An arginine in a loop was the centrepiece of this site, held by the starting antibody through both its side chain and its backbone. The target was a DUF7572 domain-containing protein from an unclassified Caudoviricetes phage. All structures and binding changes here were computed, not measured.

Target: MTIDIAPQARTKIATLVKRDLDGFRGEAHLYHVTDGVHEGYVVVSGVVAFDTGPETYIFPADEHGNVVSWGELAGSFKGDIDHERALRDAGFTISLGELRAA

Starting Fv: VH: EVQLVESGAEVKKPGASVKVSCKASGYTFTRYAIHWVRQAPGQRLEWMGWIYPIDGTAKYSQKFQDRVTITRDTSASTAYMELSSLRSEDTAIYYCAREEEPGGGFSFLLARFVMEYWGQGTLVTVSS VL: QSALTQPASVSGSPGQSITISCTGTSSDVGNLGDVSWFQQHPGKAPKLMLYDDSKRPSGVSSRFSGSKSGNTASLTISGLQAEDEADYYCSSEQRKTYLVFGGGTKLTVL

Folding the sequences together gives this model.
């Protein structure tokens, strides 16, 4: 069995907490993030900047969606607005919570 | 010179809707947020909401969110505020206002509630 | 509910200085957010006099100054002139999500 061939890799999970935070231009969403040992929050901001067009950024945040540092995190990119792509590019698996098919 | 010119005064009956326009000139319309603020006779100013015109996203005061819709037409450099289910308490002057220059760097991503340029105001009278 | 308290009226003579206070009344506001001040003459739209607690827009006289300490912001007008007679409103950003205005202060110059 091959289950221990990736013991050094941690699954990074981003779980949506709230869509479309107030106080941001465009759409910004709050995610809870964890690697199984550490946890925290990020805001993923999608905005059309006048000069540079659509951009997507990830920032560290508190549980209320306040950005705690303006150093953008890996996964941020220019040219499109794609919140989930930014998280996947940062290495997260995106969790939609407990969705039951019925 | 930055100018915001609002539509003319309106008289409405209770239960009706009103749509106020705000035509911008003297700057690049899509670059700056537009806020809507009202003032009933002899009363304080009340913030109603704002729109970021380049993408058309609007955010609303909790008090008004069920009755107000803020939109824009970028080709006309015009913002609109529509208030539905009017009551006599909605009698007020309705202002549009453009934000002050957004901060540099990533502070641009946050709402900025510094209202530098104002329209002349639109009186909406709601009488039964 | 969040509200900003201002004195209903203040008065001063030409050449004097006056101060208008703006105090948060919400228990969850240990400090005000960024504060702006607006001057409004009768029948006119508000005019921005100060923003970010103490910054003046271009064209606003240095006679207007602002400060903030704890949960109270202040507008000071020095060298009062007749044209300063107006209503004055403070506003505070709340958690970058919405804006709250004070009840206004009528300044009389005599």
């Amino acid at each position: 069995m091959t289950i221990d061939i990736a013991p050094q890799a941690r699954t990074k999970i981003a779980t949506l907490v709230k869509r479309d935070l107030d106080g941001f231009r465009g759409e910004a969403h709050l995610y809870h993030v964890t690697d199984g040992v550490h946890e925290g929050y990020v805001v993923v901001s999608g905005v059309v900047a006048f000069d540079t067009g659509p951009e997507t950024y990830i920032f560290p945040a508190d549980e209320h969606g306040n950005v705690v540092s303006w150093g953008e995190l890996a996964g941020s990119f220019k040219g499109d607005i794609d919140h989930e792509r930014a998280l996947r590019d940062a290495g997260f698996t995106i969790s939609l919570g407990e969705l039951r098919a019925a | 010179e930055v100018q915001l010119v609002e539509s003319g005064a309106e008289v409405k009956k209770p239960g009706a809707s009103v749509k106020v326009s705000c035509k911008a000139s003297g700057y690049t319309f899509t670059r700056y947020a537009i806020h809507w603020v009202r003032q009933a006779p002899g009363q304080r100013l009340e913030w109603m909401g704002w729109i970021y015109p380049i993408d058309g996203t609007a955010k609303y005061s909790q008090k008004f969110q069920d009755r107000v819709t803020i939109t824009r037409d970028t080709s006309a450099s015009t913002a609109y505020m529509e208030l539905s289910s009017l009551r006599s308490e909605d009698t007020a002057i309705y202002y549009c206002a453009r934000e002050e220059e957004p901060g540099g760097g990533f502070s641009f991503l946050l709402a900025r509630f510094v209202m530098e340029y104002w329209g002349q105001g639109t009186l909406v009278t709601v009488s039964s | 509910q969040s509200a900003l308290t201002q004195p209903a009226s203040v008065s001063g003579s030409p050449g004097q200085s006056i101060t208008i206070s703006c105090t948060g009344t919400s228990s969850d506001v240990g400090n005000l957010g960024d504060v702006s001040w607006f001057q409004q003459h009768p029948g006119k739209a508000p005019k921005l006099m100060l923003y970010d607690d103490s910054k003046r827009p271009s064209g606003v006289s240095s006679r207007f100054s602002g400060s903030k300490s704890g949960n109270t912001a202040s507008l000071t007008i020095s060298g009062l002139q007749a044209e300063d007679e107006a209503d004055y409103y403070c506003s505070s950003e709340q958690r970058k999500t919405y804006l709250v205005f004070g009840g206004g202060t009528k300044l009389t110059v005599l």

HC and LC mark the antibody's heavy- and light-chain residues, and unprefixed residues are the target's. Numbering is sequential along each chain.

Design 1 swapped HC threonine 28 to isoleucine, HC isoleucine 54 to glutamate and LC threonine 97 to isoleucine. Both HC residues had touched Phe50, HC Ile54 also Val48, and LC Thr97 Asp22. With these swaps in place, the antibody was predicted to bind far more loosely. No reliable pose emerged, though a carboxylate facing two hydrophobic residues was a plausible liability.

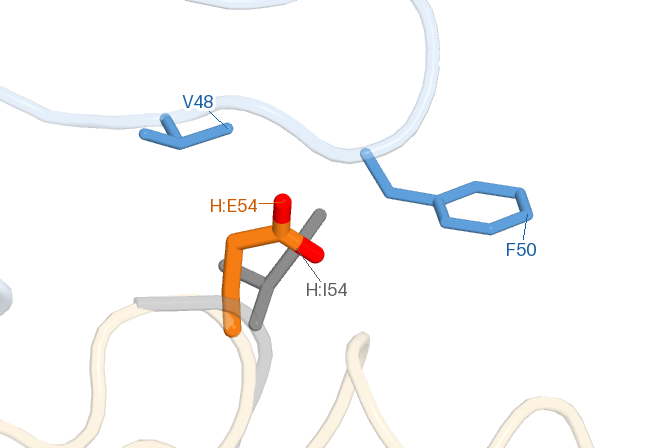
HC isoleucine 54 to glutamate, laid onto the starting pose by Val48 and Phe50 (old side chain gray, new orange, target blue). In every panel, a dashed line is a polar contact in that particular model; the text follows the consensus of the predictions, so the two can differ.

Design 2 swapped HC threonine 30 to serine, at the edge of Phe50, and HC leucine 109 to tryptophan, where leucine had rested on Val47 and Phe59. For this pair, predicted binding was lower. The indole left Phe59 and spread across Ser45, Gly46, Val47, Glu55 and Tyr57, while HC Lys59 lost its salt bridge to Asp20. The extra bulk may have shifted the antibody.

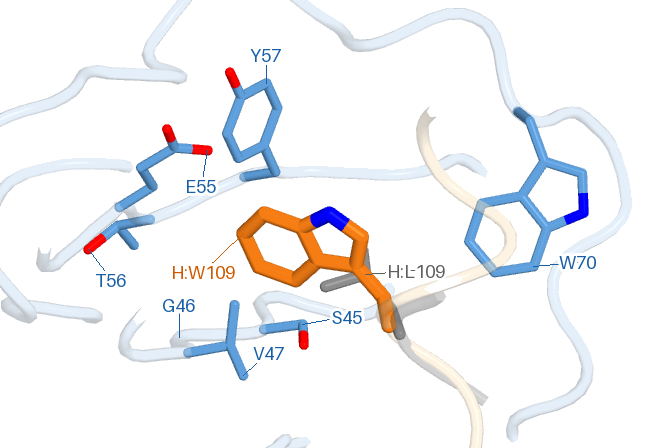
HC leucine 109 to tryptophan, with Ser45, Val47, Glu55 and Tyr57.

Design 3 swapped HC phenylalanine 106 to aspartate and HC phenylalanine 108 to tyrosine. The first ring had covered Tyr57, Phe59, Trp70 and Glu72, the second Arg25, Val47 and Ala49. The variant was a weaker predicted binder than the parent, meaning the best design so far. HC Tyr108 hydrogen-bonded to Glu55 but left Val47, and HC Asp106 kept only Trp70. Lost packing and an acid near Glu72 probably outweighed the new bond.

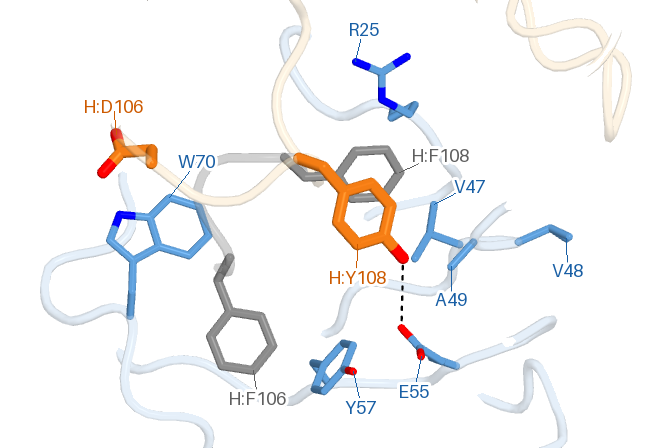
HC phenylalanine 106 to aspartate and phenylalanine 108 to tyrosine, with Glu55 and Trp70.

Design 4 swapped HC phenylalanine 106 to arginine and HC leucine 109 to isoleucine, replacing two residues that shared Phe59. In this model, the swaps appeared to leave the antibody better at binding, and it became the parent. HC Arg106 still lay against Tyr57, Phe59 and Trp70, and added a hydrogen bond to Tyr57 and a salt bridge to Glu72, despite nearby Lys78. HC Ile109 traded Val47 for Phe24 and Trp70. Arginine plausibly suited an aromatic patch with an acidic edge, although neither swap was tested alone.

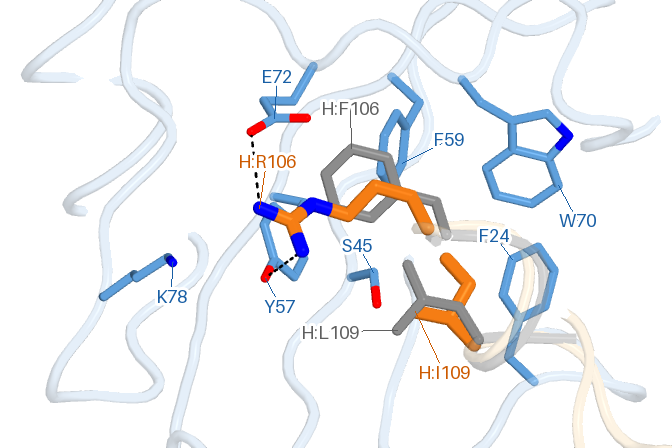
HC phenylalanine 106 to arginine and leucine 109 to isoleucine, with Phe24, Tyr57, Trp70 and Glu72.

Design 5 swapped HC phenylalanine 108 to leucine, over Val47 and Ala49, and HC arginine 112 to asparagine, where arginine had grazed Arg25. Benchmarked against the parent, it ranked lower for predicted binding. Leucine kept both partners, but HC Pro102 came off Arg25 and HC Lys59 lost hydrogen bonds to the same loop. A smaller side chain may have filled the space less well.

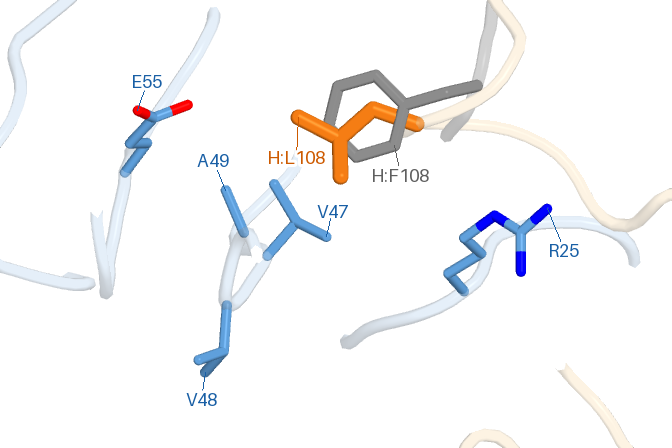
HC phenylalanine 108 to leucine, with Arg25, Val47 and Ala49.

Design 6 swapped HC arginine 31 to glycine and HC aspartate 55 to serine. The arginine had leaned on Phe50, and the aspartate had skimmed Gly26 and Val48. Once both were swapped, the modelled antibody bound more loosely. Serine settled against Val48, but glycine hardly reached Phe50, and HC Tyr52 lost its hydrogen bond to the Val48 backbone. Uncovering Phe50 likely contributed.

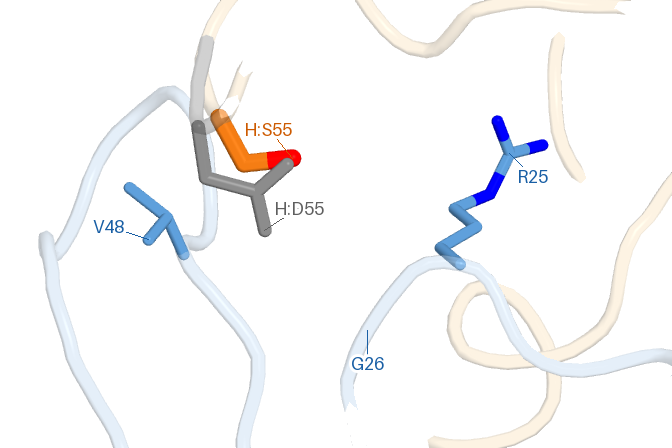
HC aspartate 55 to serine, with Gly26 and Val48.

Design 7 swapped HC threonine 57 to methionine and HC leucine 110 to phenylalanine. Threonine had touched Gly26, and leucine Phe24 and Trp70. For these swaps, computed binding was lower. Methionine added Glu27 and phenylalanine added Val67, but HC Ile109 lost Trp70, HC Pro102 lost Arg25, and the Asp20 salt bridge broke. The larger residues seemed to gain reach at their neighbours' expense.

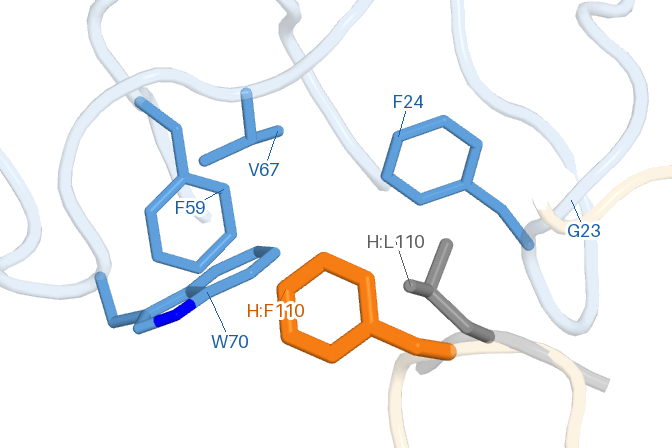
HC leucine 110 to phenylalanine, with Phe24, Val67 and Trp70.

Design 8 swapped HC threonine 30 to proline, beside Phe50, and HC isoleucine 109 to leucine, where isoleucine had met Phe24, Phe59 and Trp70. This variant was predicted to be a weaker binder than the parent. Proline pressed against Phe50 and HC Arg31 gained a salt bridge to Asp51, but leucine exchanged Phe24 for Val47. That suggested a beta-branched residue was better shaped to reach Phe24.

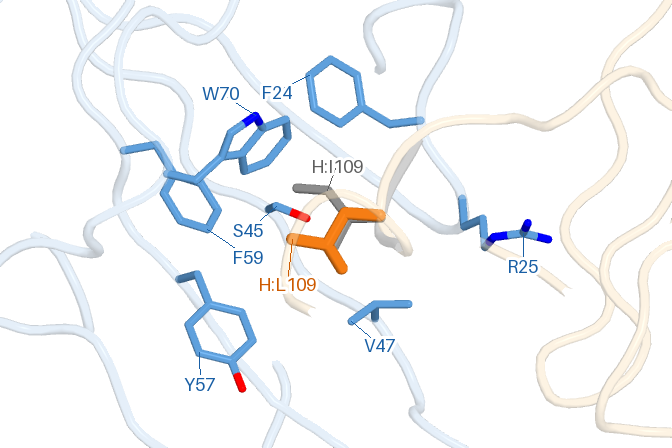
HC isoleucine 109 to leucine, with Phe24, Val47, Phe59 and Trp70.

Design 9 swapped HC arginine 106 to phenylalanine and HC isoleucine 109 to valine, both on the patch around Phe59 and Trp70. In the model, this left the antibody worse at binding. Phenylalanine kept the packing without the bonds to Tyr57 and Glu72, and valine held Phe24 and Trp70 but missed Phe59. Losing the polar bonds was a likely cost.

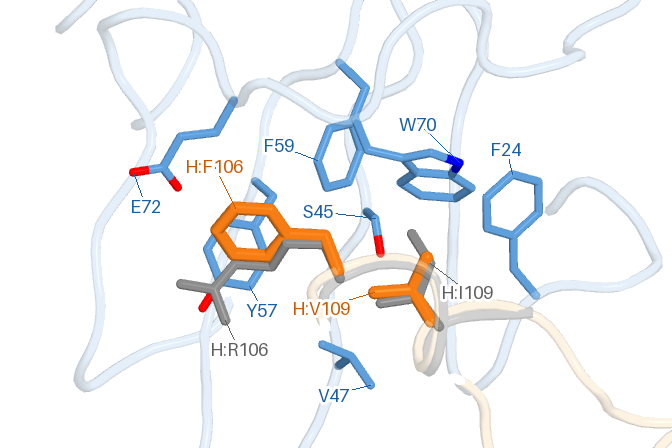
HC arginine 106 to phenylalanine and isoleucine 109 to valine, with Tyr57, Phe59 and Glu72.

Design 10 swapped HC serine 107 to phenylalanine and HC arginine 112 to aspartate. Serine had sat against Trp70, while arginine only brushed Arg25. Set against the parent, the variant ranked far lower for predicted binding. It could not be placed reliably, so contacts offered no explanation.

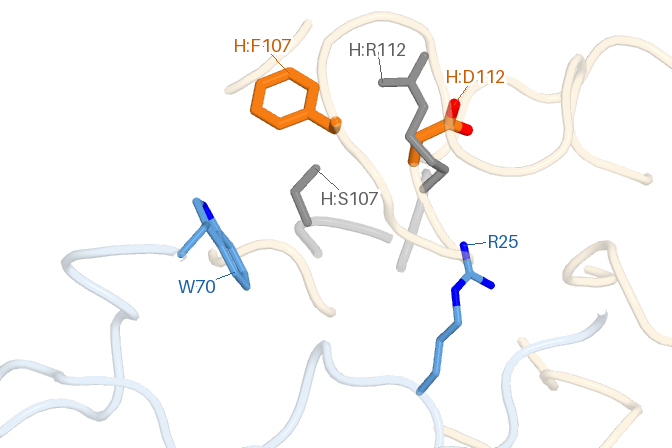
HC serine 107 to phenylalanine and arginine 112 to aspartate, laid onto the parent's pose by Arg25 and Trp70.

Design 11 swapped HC phenylalanine 108 to leucine and HC isoleucine 109 to phenylalanine. The former had covered Val47 and Ala49, the latter Phe24, Phe59 and Trp70. With both swaps made, the antibody was expected to bind far more loosely. HC Phe109 left Phe24 and reached Val47 and Tyr57, HC Arg106 lost its Tyr57 hydrogen bond, and HC Leu108 lost its backbone bond to Arg25. As with tryptophan, a ring at HC 109 may have crowded its neighbours.

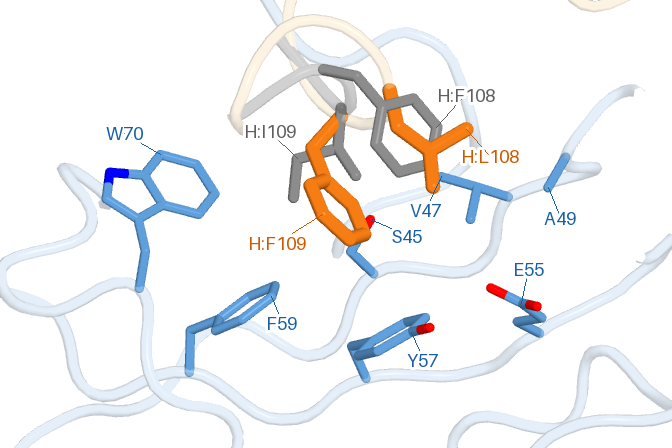
HC phenylalanine 108 to leucine and isoleucine 109 to phenylalanine, with Val47, Ala49 and Tyr57.

Design 12 swapped HC serine 107 to arginine and HC isoleucine 109 to valine, both at positions touching Trp70. Here predicted binding was higher, and this became the parent. Valine kept isoleucine's partners, arginine lay against Trp70, and the HC Leu110 backbone gained a hydrogen bond to Arg25. Arginine may have covered the indole better than serine, though the credit could not be separated.

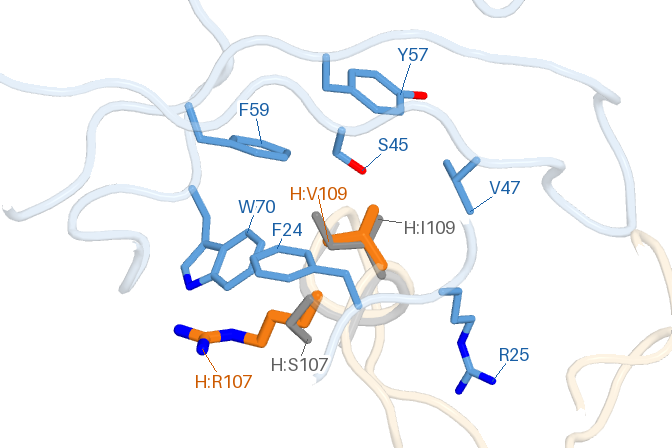
HC serine 107 to arginine and isoleucine 109 to valine, with Phe24, Phe59 and Trp70.

Design 13 swapped HC alanine 33 to leucine, HC phenylalanine 108 to tryptophan and HC alanine 111 to phenylalanine. HC Ala33 had grazed Arg25, HC Phe108 had touched Val47, Ala49 and Tyr57, and HC Ala111 had bonded to Gly23 backbone to backbone. The variant was a stronger predicted binder and became the parent. Tryptophan spanned Arg25, Val47, Val48 and Ala49, phenylalanine covered Gly23, Phe24 and Arg25, and leucine stayed peripheral. LC Lys96 joined in at Asp22 and Gly23, although HC Trp50 left Arg25. Aromatic faces pair well with arginine, which may explain the gain.

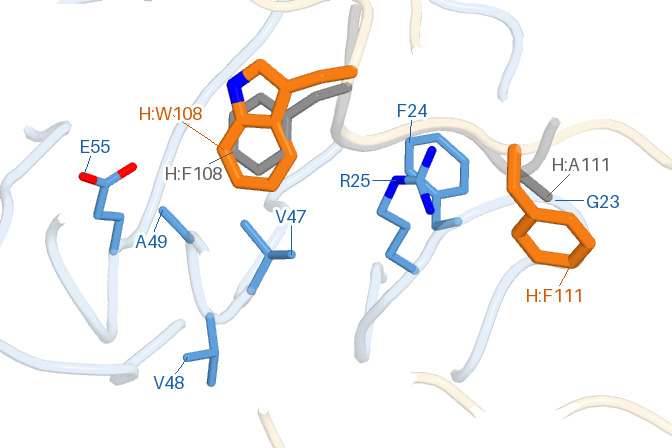
HC phenylalanine 108 to tryptophan and alanine 111 to phenylalanine, with Phe24, Arg25 and Val47.

Design 14 swapped HC valine 109 to proline and HC phenylalanine 111 to asparagine. Both had touched Phe24, and their backbones had bonded to Arg25 and Gly23 respectively. In this model, the antibody appeared far worse at binding. No dependable pose was found, but proline lacks an amide hydrogen and may have broken the backbone pairing, while asparagine removed a ring.

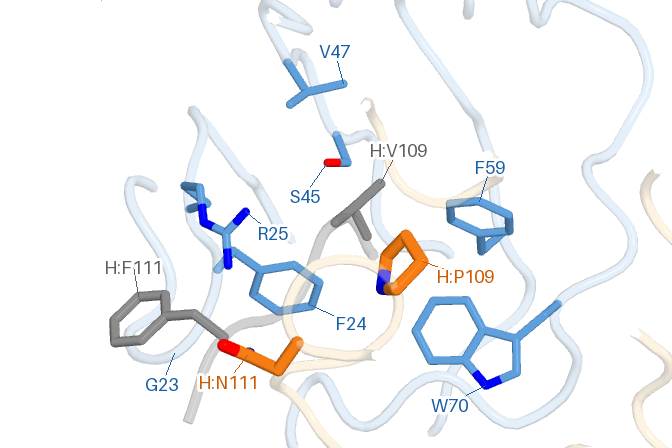
HC valine 109 to proline and phenylalanine 111 to asparagine, with Gly23, Phe24 and Arg25.

Design 15 swapped HC arginine 31 to valine, HC tyrosine 52 to glutamate and HC leucine 110 to tyrosine. Arginine had touched Phe50, tyrosine Arg25 and the Val48 backbone, and leucine Phe24 and Trp70. Compared with the parent, it ranked far lower for computed binding. Its placement was uncertain, perhaps because separate parts of the interface were disturbed together.

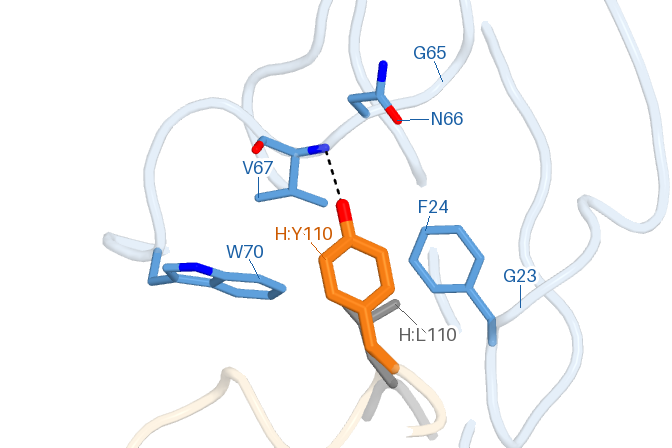
HC leucine 110 to tyrosine, with Phe24, Val67 and Trp70.

Design 16 swapped HC arginine 107 to threonine, HC phenylalanine 111 to tryptophan and LC threonine 97 to glycine. These had touched Trp70, the Arg25 loop and Asp22 respectively. Once swapped, the antibody was predicted to bind more loosely. Both HC positions kept their partners, and glycine nearly lost Asp22, which LC Tyr98 picked up. The contacts did not clearly explain the drop.

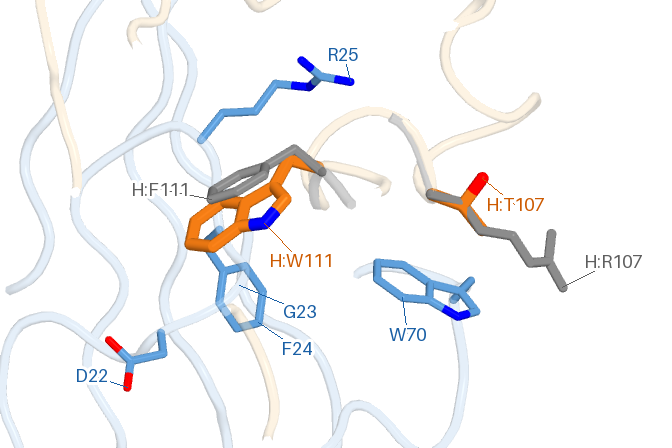
HC arginine 107 to threonine and phenylalanine 111 to tryptophan, with Arg25 and Trp70.

Design 17 swapped HC leucine 110 to tryptophan and HC phenylalanine 111 to tryptophan, replacing neighbours that shared Phe24. For this pair, modelled binding was far lower. Both indoles touched the Arg25 loop, but HC Trp110 lacked the backbone bond to Arg25, HC Trp108 stopped packing against that arginine, and LC contacts thinned. Adjacent tryptophans were probably too bulky.

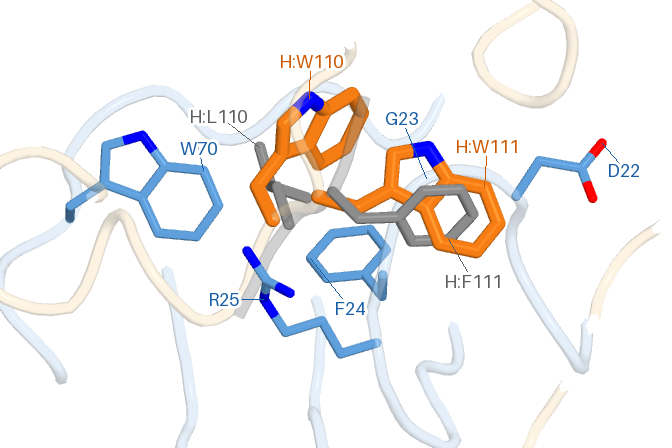
HC leucine 110 and phenylalanine 111 each to tryptophan, with Gly23, Phe24 and Arg25.

Design 18 swapped HC threonine 28 to isoleucine, HC arginine 31 to asparagine and HC isoleucine 54 to proline, all at positions contacting Phe50. In the model, this left the antibody far worse at binding. Only the asparagine held on to Phe50, while HC Tyr52 and HC Asp55 lost their contacts with Val48. Proline may have distorted CDR-H2.

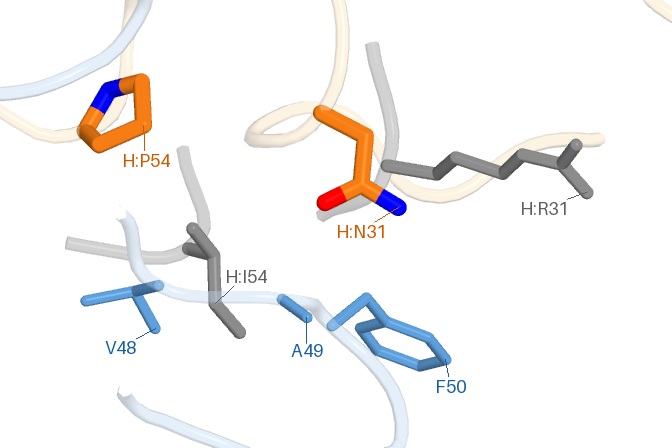
HC arginine 31 to asparagine and isoleucine 54 to proline, with Val48 and Phe50.

Design 13 was the best overall, with predicted binding far better than the start and a confidently modelled interface. It carried HC Leu33, HC Arg106, HC Arg107, HC Trp108, HC Val109 and HC Phe111.

Final Fv: VH: EVQLVESGAEVKKPGASVKVSCKASGYTFTRYLIHWVRQAPGQRLEWMGWIYPIDGTAKYSQKFQDRVTITRDTSASTAYMELSSLRSEDTAIYYCAREEEPGGGRRWVLFRFVMEYWGQGTLVTVSS VL: QSALTQPASVSGSPGQSITISCTGTSSDVGNLGDVSWFQQHPGKAPKLMLYDDSKRPSGVSSRFSGSKSGNTASLTISGLQAEDEADYYCSSEQRKTYLVFGGGTKLTVL

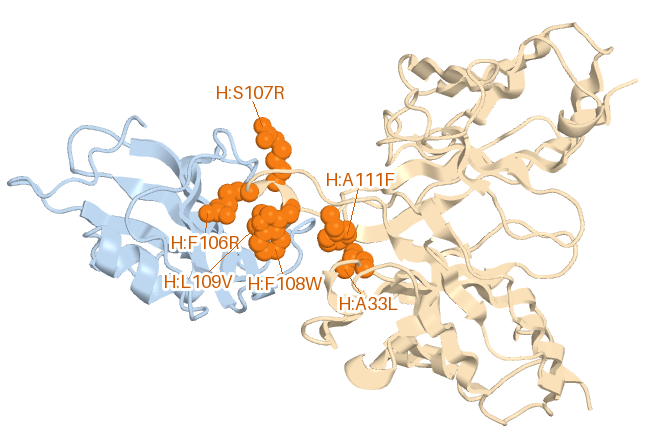
The final complex, target pale blue and antibody pale orange, with changed side chains as orange spheres.

The predictions favored a CDR-H3 that paired its backbone with Gly23 and Arg25 and set aromatics against that arginine, with tryptophan at HC 108 and phenylalanine at HC 111. HC Tyr52, HC Pro102 and a salt bridge from HC Glu99 completed the enclosure. They also favored arginine at HC 106, linking the aromatic patch to Glu72, and at HC 107 against Trp70. Over Phe24 and Trp70, compact aliphatics did best: valine or isoleucine at HC 109 and leucine at HC 110. Around Phe50, the favored designs kept HC Thr28, HC Arg31 and HC Ile54.

Because swaps always came in groups, these preferences were inferences. With that caveat, the predictions argued against rings at HC 109 or HC 110, leucine at HC 108, acids at HC 52, HC 54 or HC 106, and proline at HC 54 or HC 109, especially where the swap cost a backbone hydrogen bond or a neighbour's packing.